Designing a minibinder against a bacterial cold-shock protein

The site on this bacterial cold-shock protein is a β-sheet face with exposed aromatic rings, bordered by charged side chains and loops. A binder has to cover a greasy surface while accommodating the polar groups in and around it. All binding outcomes here are judged from computed structures, and neither structures nor outcomes are measured.

Target sequence: MSGRSRQSQRRTGVVKFFNLTRGYGFIRPDGEGPDVFVHITAVNRAGMAALETGMRLSFILEPAPGGRGVQAGELQLLDGTEAERS

Starting binder, 63 residues: SRDEEIILSYLDREEYEFLMRFLVNFMRNGGTKEEIREFLRDVLNFPDIIVNAFIEEVERRLQ

Co-folded model of the target and the binder:
Amino acid sequence: MSGRSRQSQRRTGVVKFFNLTRGYGFIRPDGEGPDVFVHITAVNRAGMAALETGMRLSFILEPAPGGRGVQAGELQLLDGTEAERS
Amino acid sequence: SRDEEIILSYLDREEYEFLMRFLVNFMRNGGTKEEIREFLRDVLNFPDIIVNAFIEEVERRLQ
């Protein structure tokens, strides 16, 4: 059994951009770490059609479907009230 | 560079810089050029000329 896992650890961050035509964007995590790729499929699974710059989200890191990289998944939009919690 | 100019004809600079940083980090952590090619082509649906330009520029930045 793996003693280390990051897949279910929730993180928060801010959308830096989202290109709806190409279906992807990047989230800057709060705290430390590189910007996190997000694909439109994860956005649609969360019930949203797109992301916009400045949106705050919680998310997990999950395996990317086309390779061994990681991407944001299980997105939850943090409204203005959520932003004030931090 | 000429590769960077090719990419910027297709993406705006902000989009390019975030994606380039992501790809360089991916390679530094053991990712391969073929994985990058498949990602750009199959997940992001970039044209081959853009994919090839990205690969060349990523390699240049790793030197």

The target's strands carry the aromatics F17, Y24, F26 and F37, along with K16, N19, H39 and R68, while R22 and D35 lie in loops. The binder faces them mainly with helices 2 and 3. Every substitution is in the binder, and each design is made from and compared with the baseline, the best design so far, beginning with the starting sequence.

Design 1. F22H/F26M/E35Q. In helix 2, binder F22 rests on target F26 and F37, and binder F26 on target R68 and G69. E35 in helix 3 forms a salt bridge with target R68. The design outperforms the start in silico and becomes the baseline. H22 keeps the aromatic contacts, M26 lies against R68, and Q35 hydrogen-bonds to the backbone of target G66. Smaller or more flexible side chains may fit better here, but no single substitution can be credited.

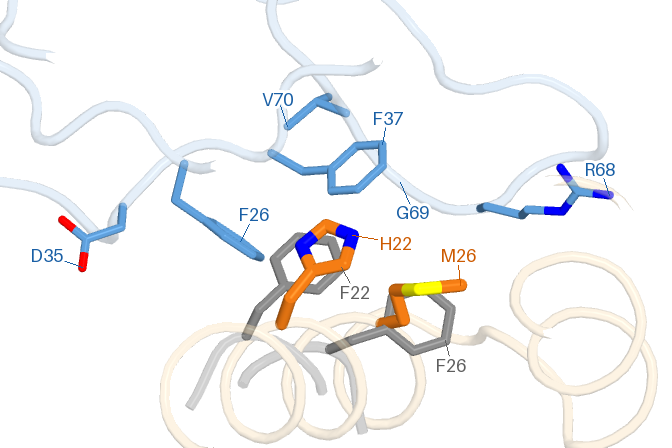
F22H and F26M near target F26, F37 and R68, with old side chains gray, new ones orange and target residues blue. Here and below, any dashes link polar atoms that lie close in one sampled model; a bond that most other predictions lack is treated as absent in the text.

Design 2. Y10F/R21Q. In the baseline, Y10 in helix 1 only grazes target R22, and R21 in helix 2 only grazes target D35. The predicted effect is positive, and both substitutions are carried forward. F10 lies against R22 and makes a backbone hydrogen bond to it, while Q21 has no lasting contact. The closer fit may help, as may removing a positive charge near a basic surface.

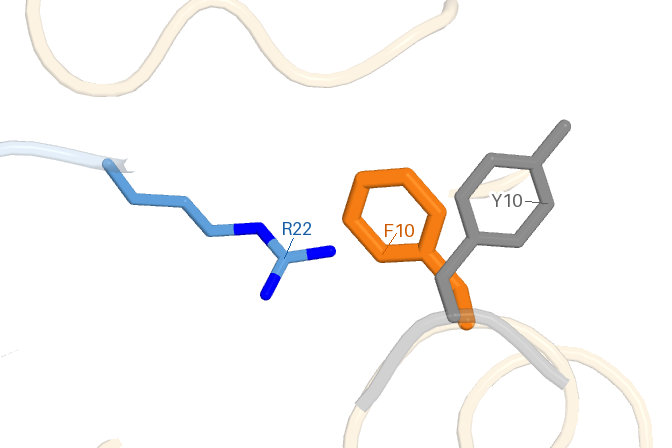
Y10F beside target R22.

Design 3. F10Y/V43A. F10 sits against target R22, and V43 in helix 3 touches target H39. This pair underperforms in silico and is dropped. Y10 still contacts and hydrogen-bonds to R22, but A43 scarcely reaches target H39 or R68. Lost nonpolar contact at position 43 is a plausible cause.

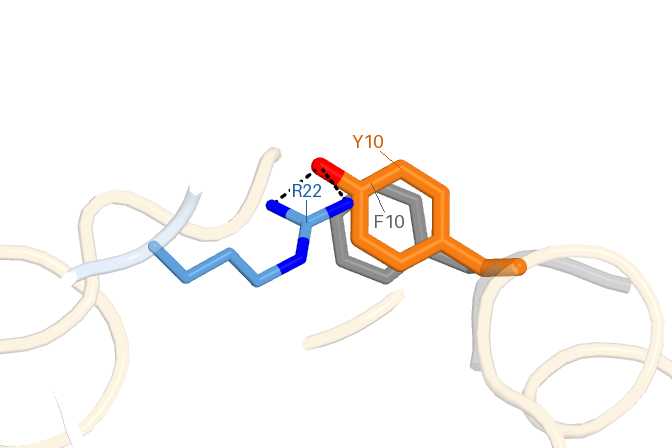
F10Y beside target R22.

Design 4. F10Y/F18L/Q35G. F10 contacts target R22, F18 in helix 2 spans target K16, F17, F26 and D35, and Q35 bonds to the target G66 backbone. The predicted effect is negative, so the baseline stays. Y10 and L18 keep their partners, but G35 has none. Elsewhere, binder L11 and L19 lose contacts while E14 and N45 gain polar ones. Leucine covers less surface than phenylalanine, and glycine may loosen helix 3.

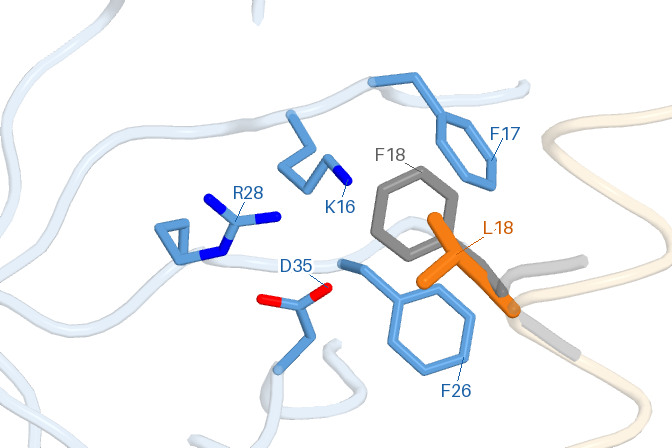
F18L among target K16, F17, F26 and D35.

Design 5. F10Y/F18L/E38D. F10 lies against target R22, F18 covers the patch around target F17 and F26, and E38 in helix 3 brushes target R68. In silico, the design underperforms and is set aside. Y10 lacks the backbone hydrogen bond, and the shorter D38 does not engage the target. L18 keeps the same neighbors, though it probably matches their flat rings less well.

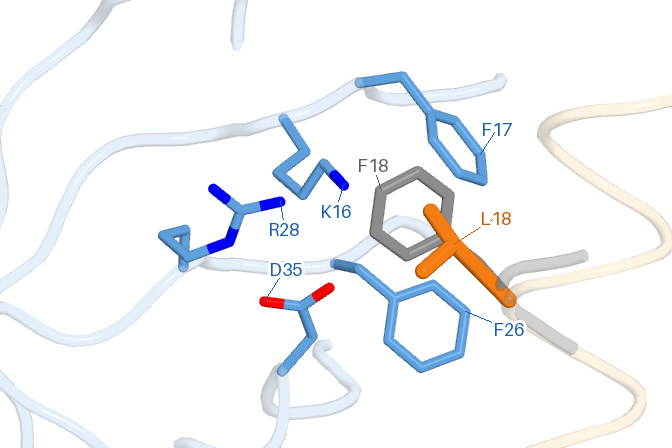
F18L with target K16, F17, F26 and D35.

Design 6. E15Y/Q35W. E15 in helix 2 touches target F17, hydrogen-bonds to target N19 and Y24, and forms a salt bridge with target R22. Q35 bonds to the target G66 backbone. The predicted effect is strongly negative, and neither substitution is kept. The binder cannot be placed reliably, so its new contacts are unknown. Tyrosine probably cannot replace the carboxylate's polar network, and tryptophan may add unwelcome bulk.

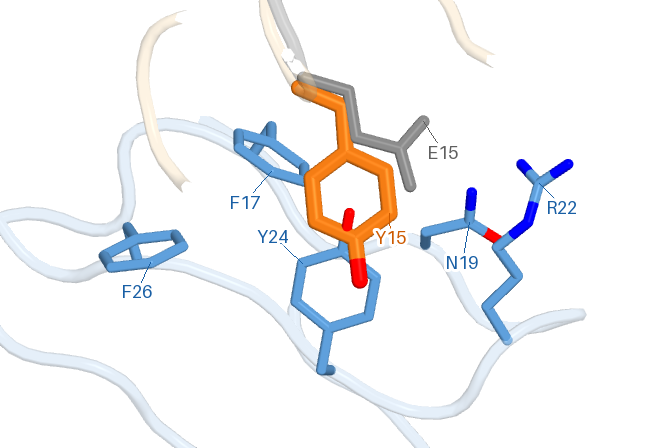
E15Y, overlaid on the baseline pose, near target F17, N19, R22 and Y24.

Design 7. L19I/F39Q. L19 in helix 2 sits on target Y24 and F26, and F39 in helix 3 on target F37 and R68. The design underperforms by a wide margin in silico and is discarded. No dependable binding mode emerges. Glutamine removes a ring from the hydrophobic center, and β-branched isoleucine may fit helix 2 less well, so either could contribute.

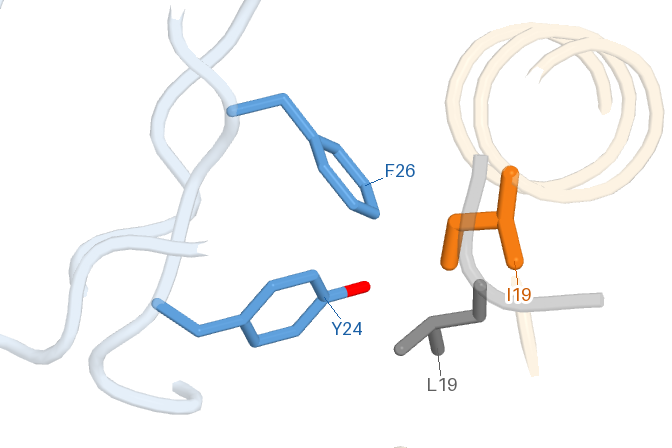
L19I next to target Y24 and F26.

Design 8. L11N/E15I. L11, in the loop after helix 1, leans on target R22, while E15 bonds to target N19, R22 and Y24. The baseline stands, as the predicted effect is large and negative. The modelled placement is too uncertain to read contacts from. Isoleucine's side chain cannot make E15's hydrogen bonds or salt bridge, and asparagine offers R22 less nonpolar surface.

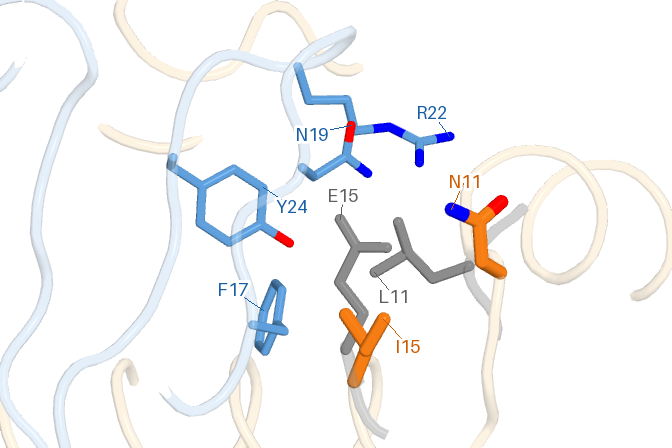
E15I and L11N, overlaid on the baseline pose, near target F17, N19, R22 and Y24.

Design 9. H22V/F39L. H22 contacts target F26 and F37, and F39 contacts target F37 and R68. This combination underperforms heavily in silico and is not kept. Its position on the target is unresolved. Both rings facing target F37 become smaller aliphatic groups, which suggests that hydrophobicity alone is not enough there.

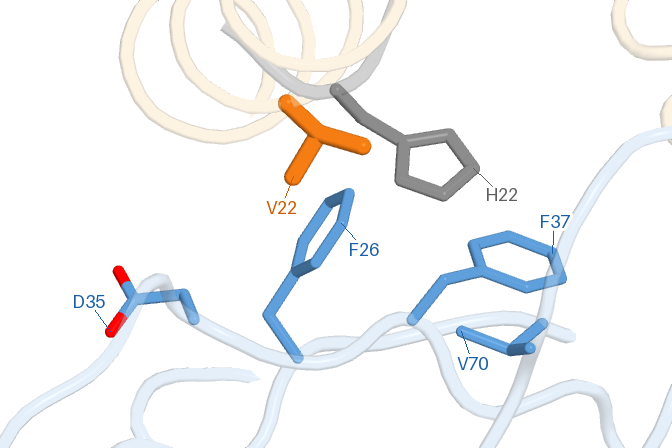
H22V near target F26, D35, F37 and V70.

Design 10. E14Q/V43L. E14 in helix 2 lightly touches target K16 and F17, and V43 contacts target H39. The design outperforms the baseline in silico and replaces it. Q14 settles against F17, and L43 reaches target F37 as well as H39. A neutral amide may suit the aromatic face better than a carboxylate, while the longer leucine extends the hydrophobic cover.

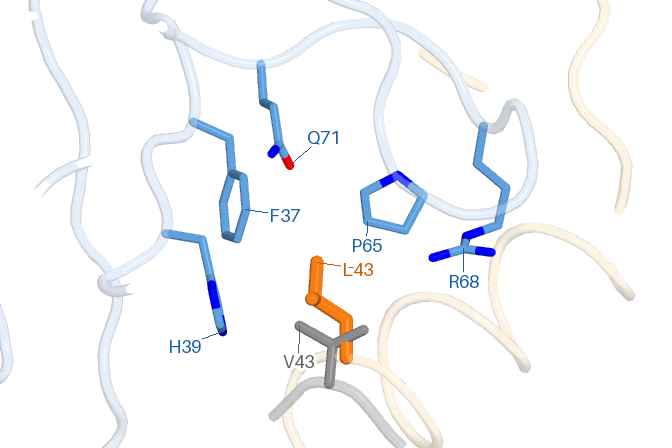
V43L near target F37, H39, P65 and R68.

Design 11. Q35M/L44F. In the new baseline, Q35 lies against target R68 and makes a backbone hydrogen bond with it. L44 in helix 3 contacts target Y24 and F37. The predicted effect is sharply negative, and the pair is dropped. M35 touches target G67 instead of R68, while F44 keeps leucine's partners and adds target R22. Losing the R68 interaction or crowding position 44 could be responsible.

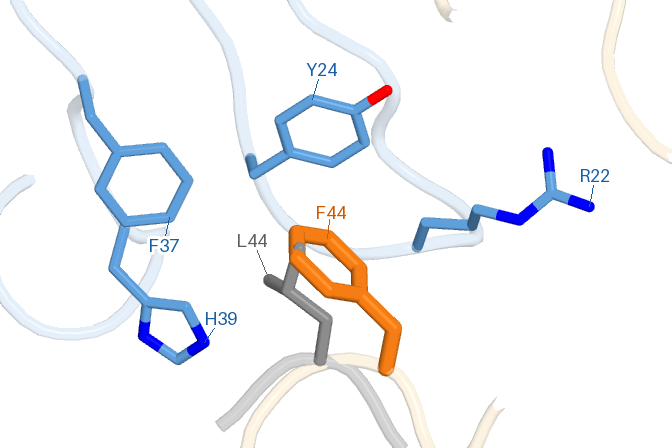
L44F among target R22, Y24, F37 and H39.

Design 12. F10L/E15K/F39I. F10 rests on target R22, E15 bonds to target N19, R22 and Y24, and F39 covers target F37 and R68. In silico, the design underperforms severely, leaving the baseline in place. No trustworthy complex is predicted. Lysine would put a positive charge beside R22, and two rings are lost as well, so the causes cannot be separated.

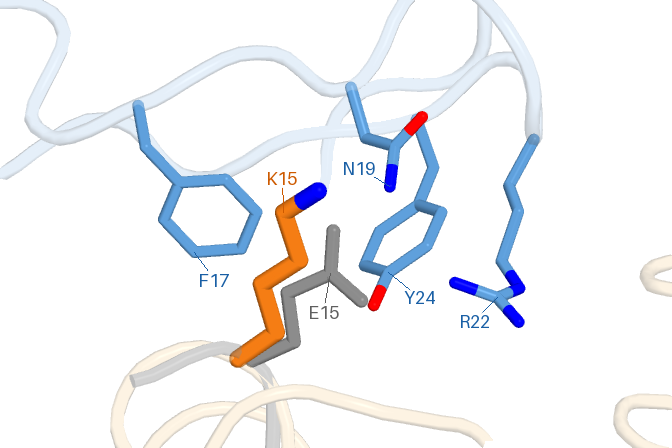
E15K, overlaid on the baseline pose, near target F17, N19, R22 and Y24.

Design 13. F10Y/Q14E. F10 contacts target R22 and makes a backbone hydrogen bond to it, and Q14 lies on target F17. The predicted effect is negative, and neither is retained. Y10 now only skims R22, and E14 only skims target K16 and F17. Both edge contacts loosen, which may explain the decline.

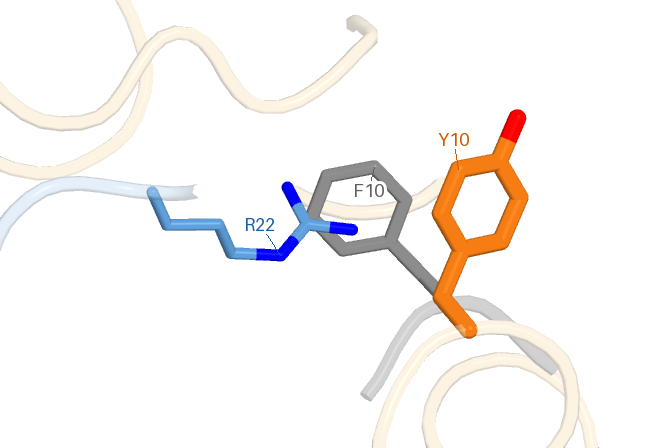
F10Y beside target R22.

Design 14. F10S/L11I/F39E. F10 and L11 both lean on target R22, and F39 on target F37 and R68. The design underperforms in silico and is set aside. S10 hydrogen-bonds to R22, as do the backbones of binder L44 and N45, while I11 hardly reaches it. E39 leaves F37 but forms a salt bridge with R68. The new polar bonds seem to repay only part of the lost packing.

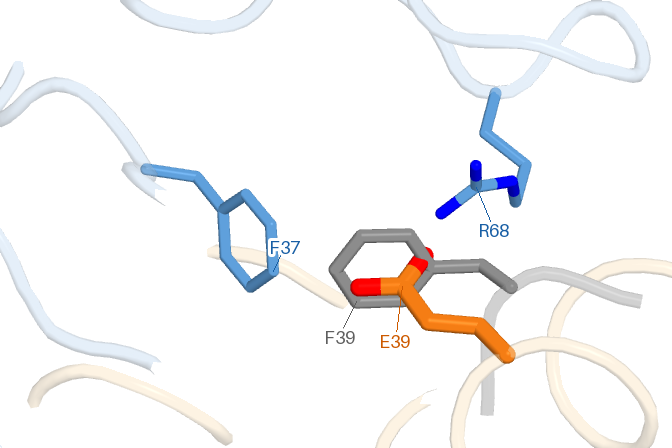
F39E near target F37 and R68.

Design 15. E38K/F39A. E38 forms a salt bridge with target R68 in this baseline, and F39 touches both R68 and target F37. The predicted effect is strongly negative, so the baseline holds. Neither K38 nor A39 stays in contact with the target. Lysine probably repels R68, and alanine is too short to cover F37.

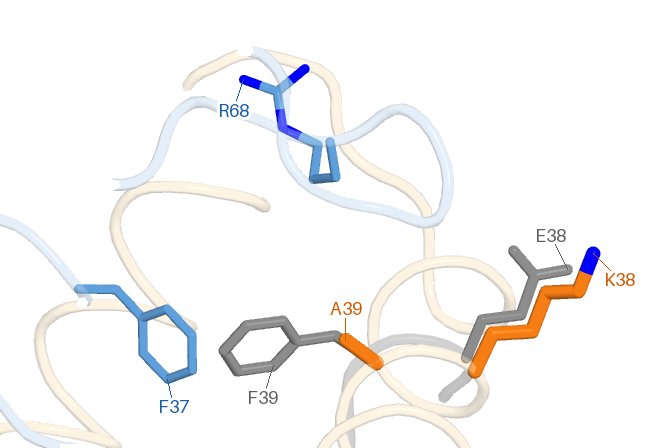
F39A and E38K near target F37 and R68.

Design 16. F10Y/L19F/Q35E. F10 contacts target R22, L19 sits on target Y24 and F26, and Q35 engages target R68. The predicted effect is neutral, and the baseline is unchanged. Y10 keeps phenylalanine's interactions, F19 additionally reaches target F37, and E35 forms a salt bridge with R68. Meanwhile, binder H22 loses F37 and M26 loses R68, among other shifts. Gains and losses may simply cancel.

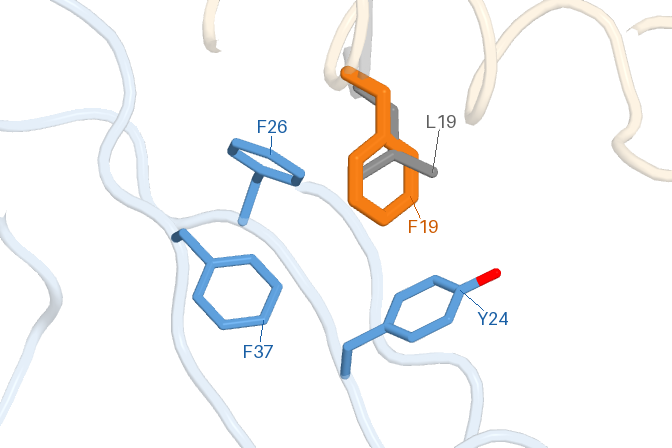
L19F near target Y24, F26 and F37.

Design 17. Q14W/E15H/L19M. Q14 lies on target F17, E15 bonds to target N19, R22 and Y24, and L19 contacts target Y24 and F26. This design underperforms in silico and goes no further. W14 makes only glancing contact, H15 touches F17 and N19 without the hydrogen bonds or salt bridge, and M19 loses F26. Binder F46 gains contact with Y24, apparently too little to compensate.

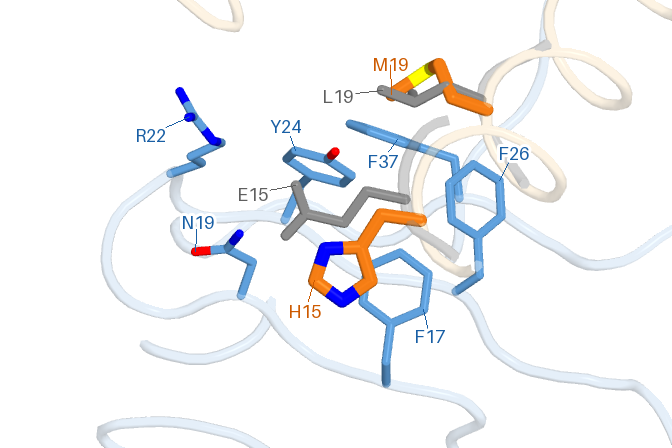
E15H and L19M near target F17, N19, R22, Y24 and F26.

Design 18. F18L/E38D/L43V. F18 spans target K16, F17, F26 and D35, E38 pairs with target R68, and L43 contacts target F37 and H39. The predicted effect is large and negative, and the design is dropped. L18 keeps its neighbors, D38 loses the salt bridge, and V43 loses F37. Each side chain is smaller, so small losses of reach probably add up.

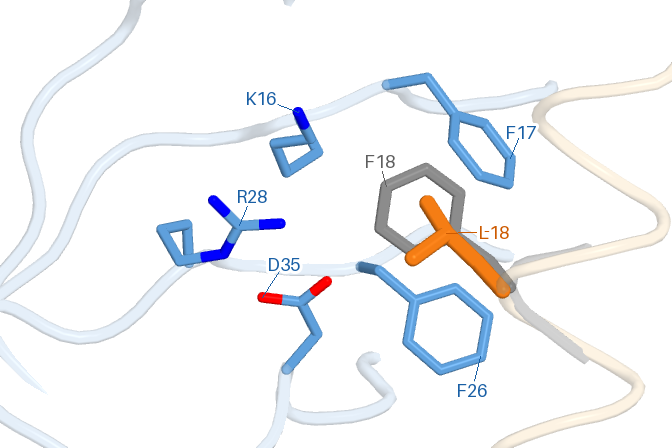
F18L among target K16, F17, F26 and D35.

The best design overall is design 10, which carries Y10F/E14Q/R21Q/F22H/F26M/E35Q/V43L. It far outperforms the start in silico, and its interface is predicted with confidence.

Final binder sequence: SRDEEIILSFLDRQEYEFLMQHLVNMMRNGGTKEQIREFLRDLLNFPDIIVNAFIEEVERRLQ

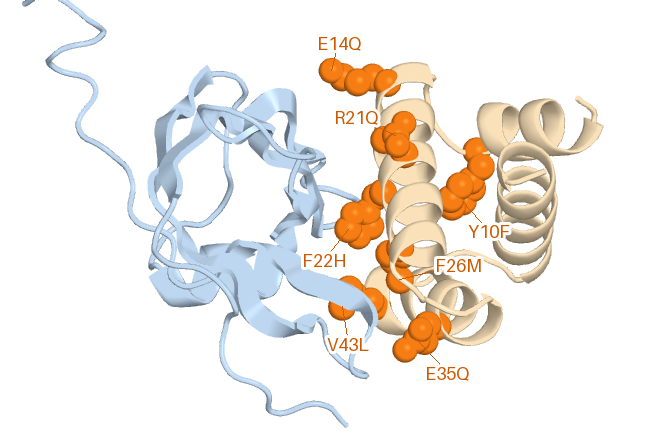
The final complex, with the target pale blue, the binder pale orange and side chains that differ from the start as orange spheres.

The predictions favor broad cover of the target's aromatic face, with polar partners around it. Since substitutions always come in groups, each preference is an inference. Binder F18 covers target F17 and F26, while H22 and F39 meet target F37, and rings are favored at all three positions. Leucines at binder positions 19, 43 and 44 complete the cover over target Y24, F26, F37 and H39. Phenylalanine appears tolerable at 19.

The favored polar anchor is binder E15, whose carboxylate bonds to target N19, R22 and Y24. Binder F10, L11 and F46 also lie against R22, and neutral Q14 rests on target F17. On the other side, target R68 is met by binder M26, Q35 and E38, with glutamate also apparently tolerated at 35 and its length useful at 38.

The predictions argue against replacing binder E15 or F39, shrinking positions 18, 38 or 43, and placing lysine opposite the target's arginines. They also give no support to a bulkier residue at 44, or to glycine or a large hydrophobic side chain at 35.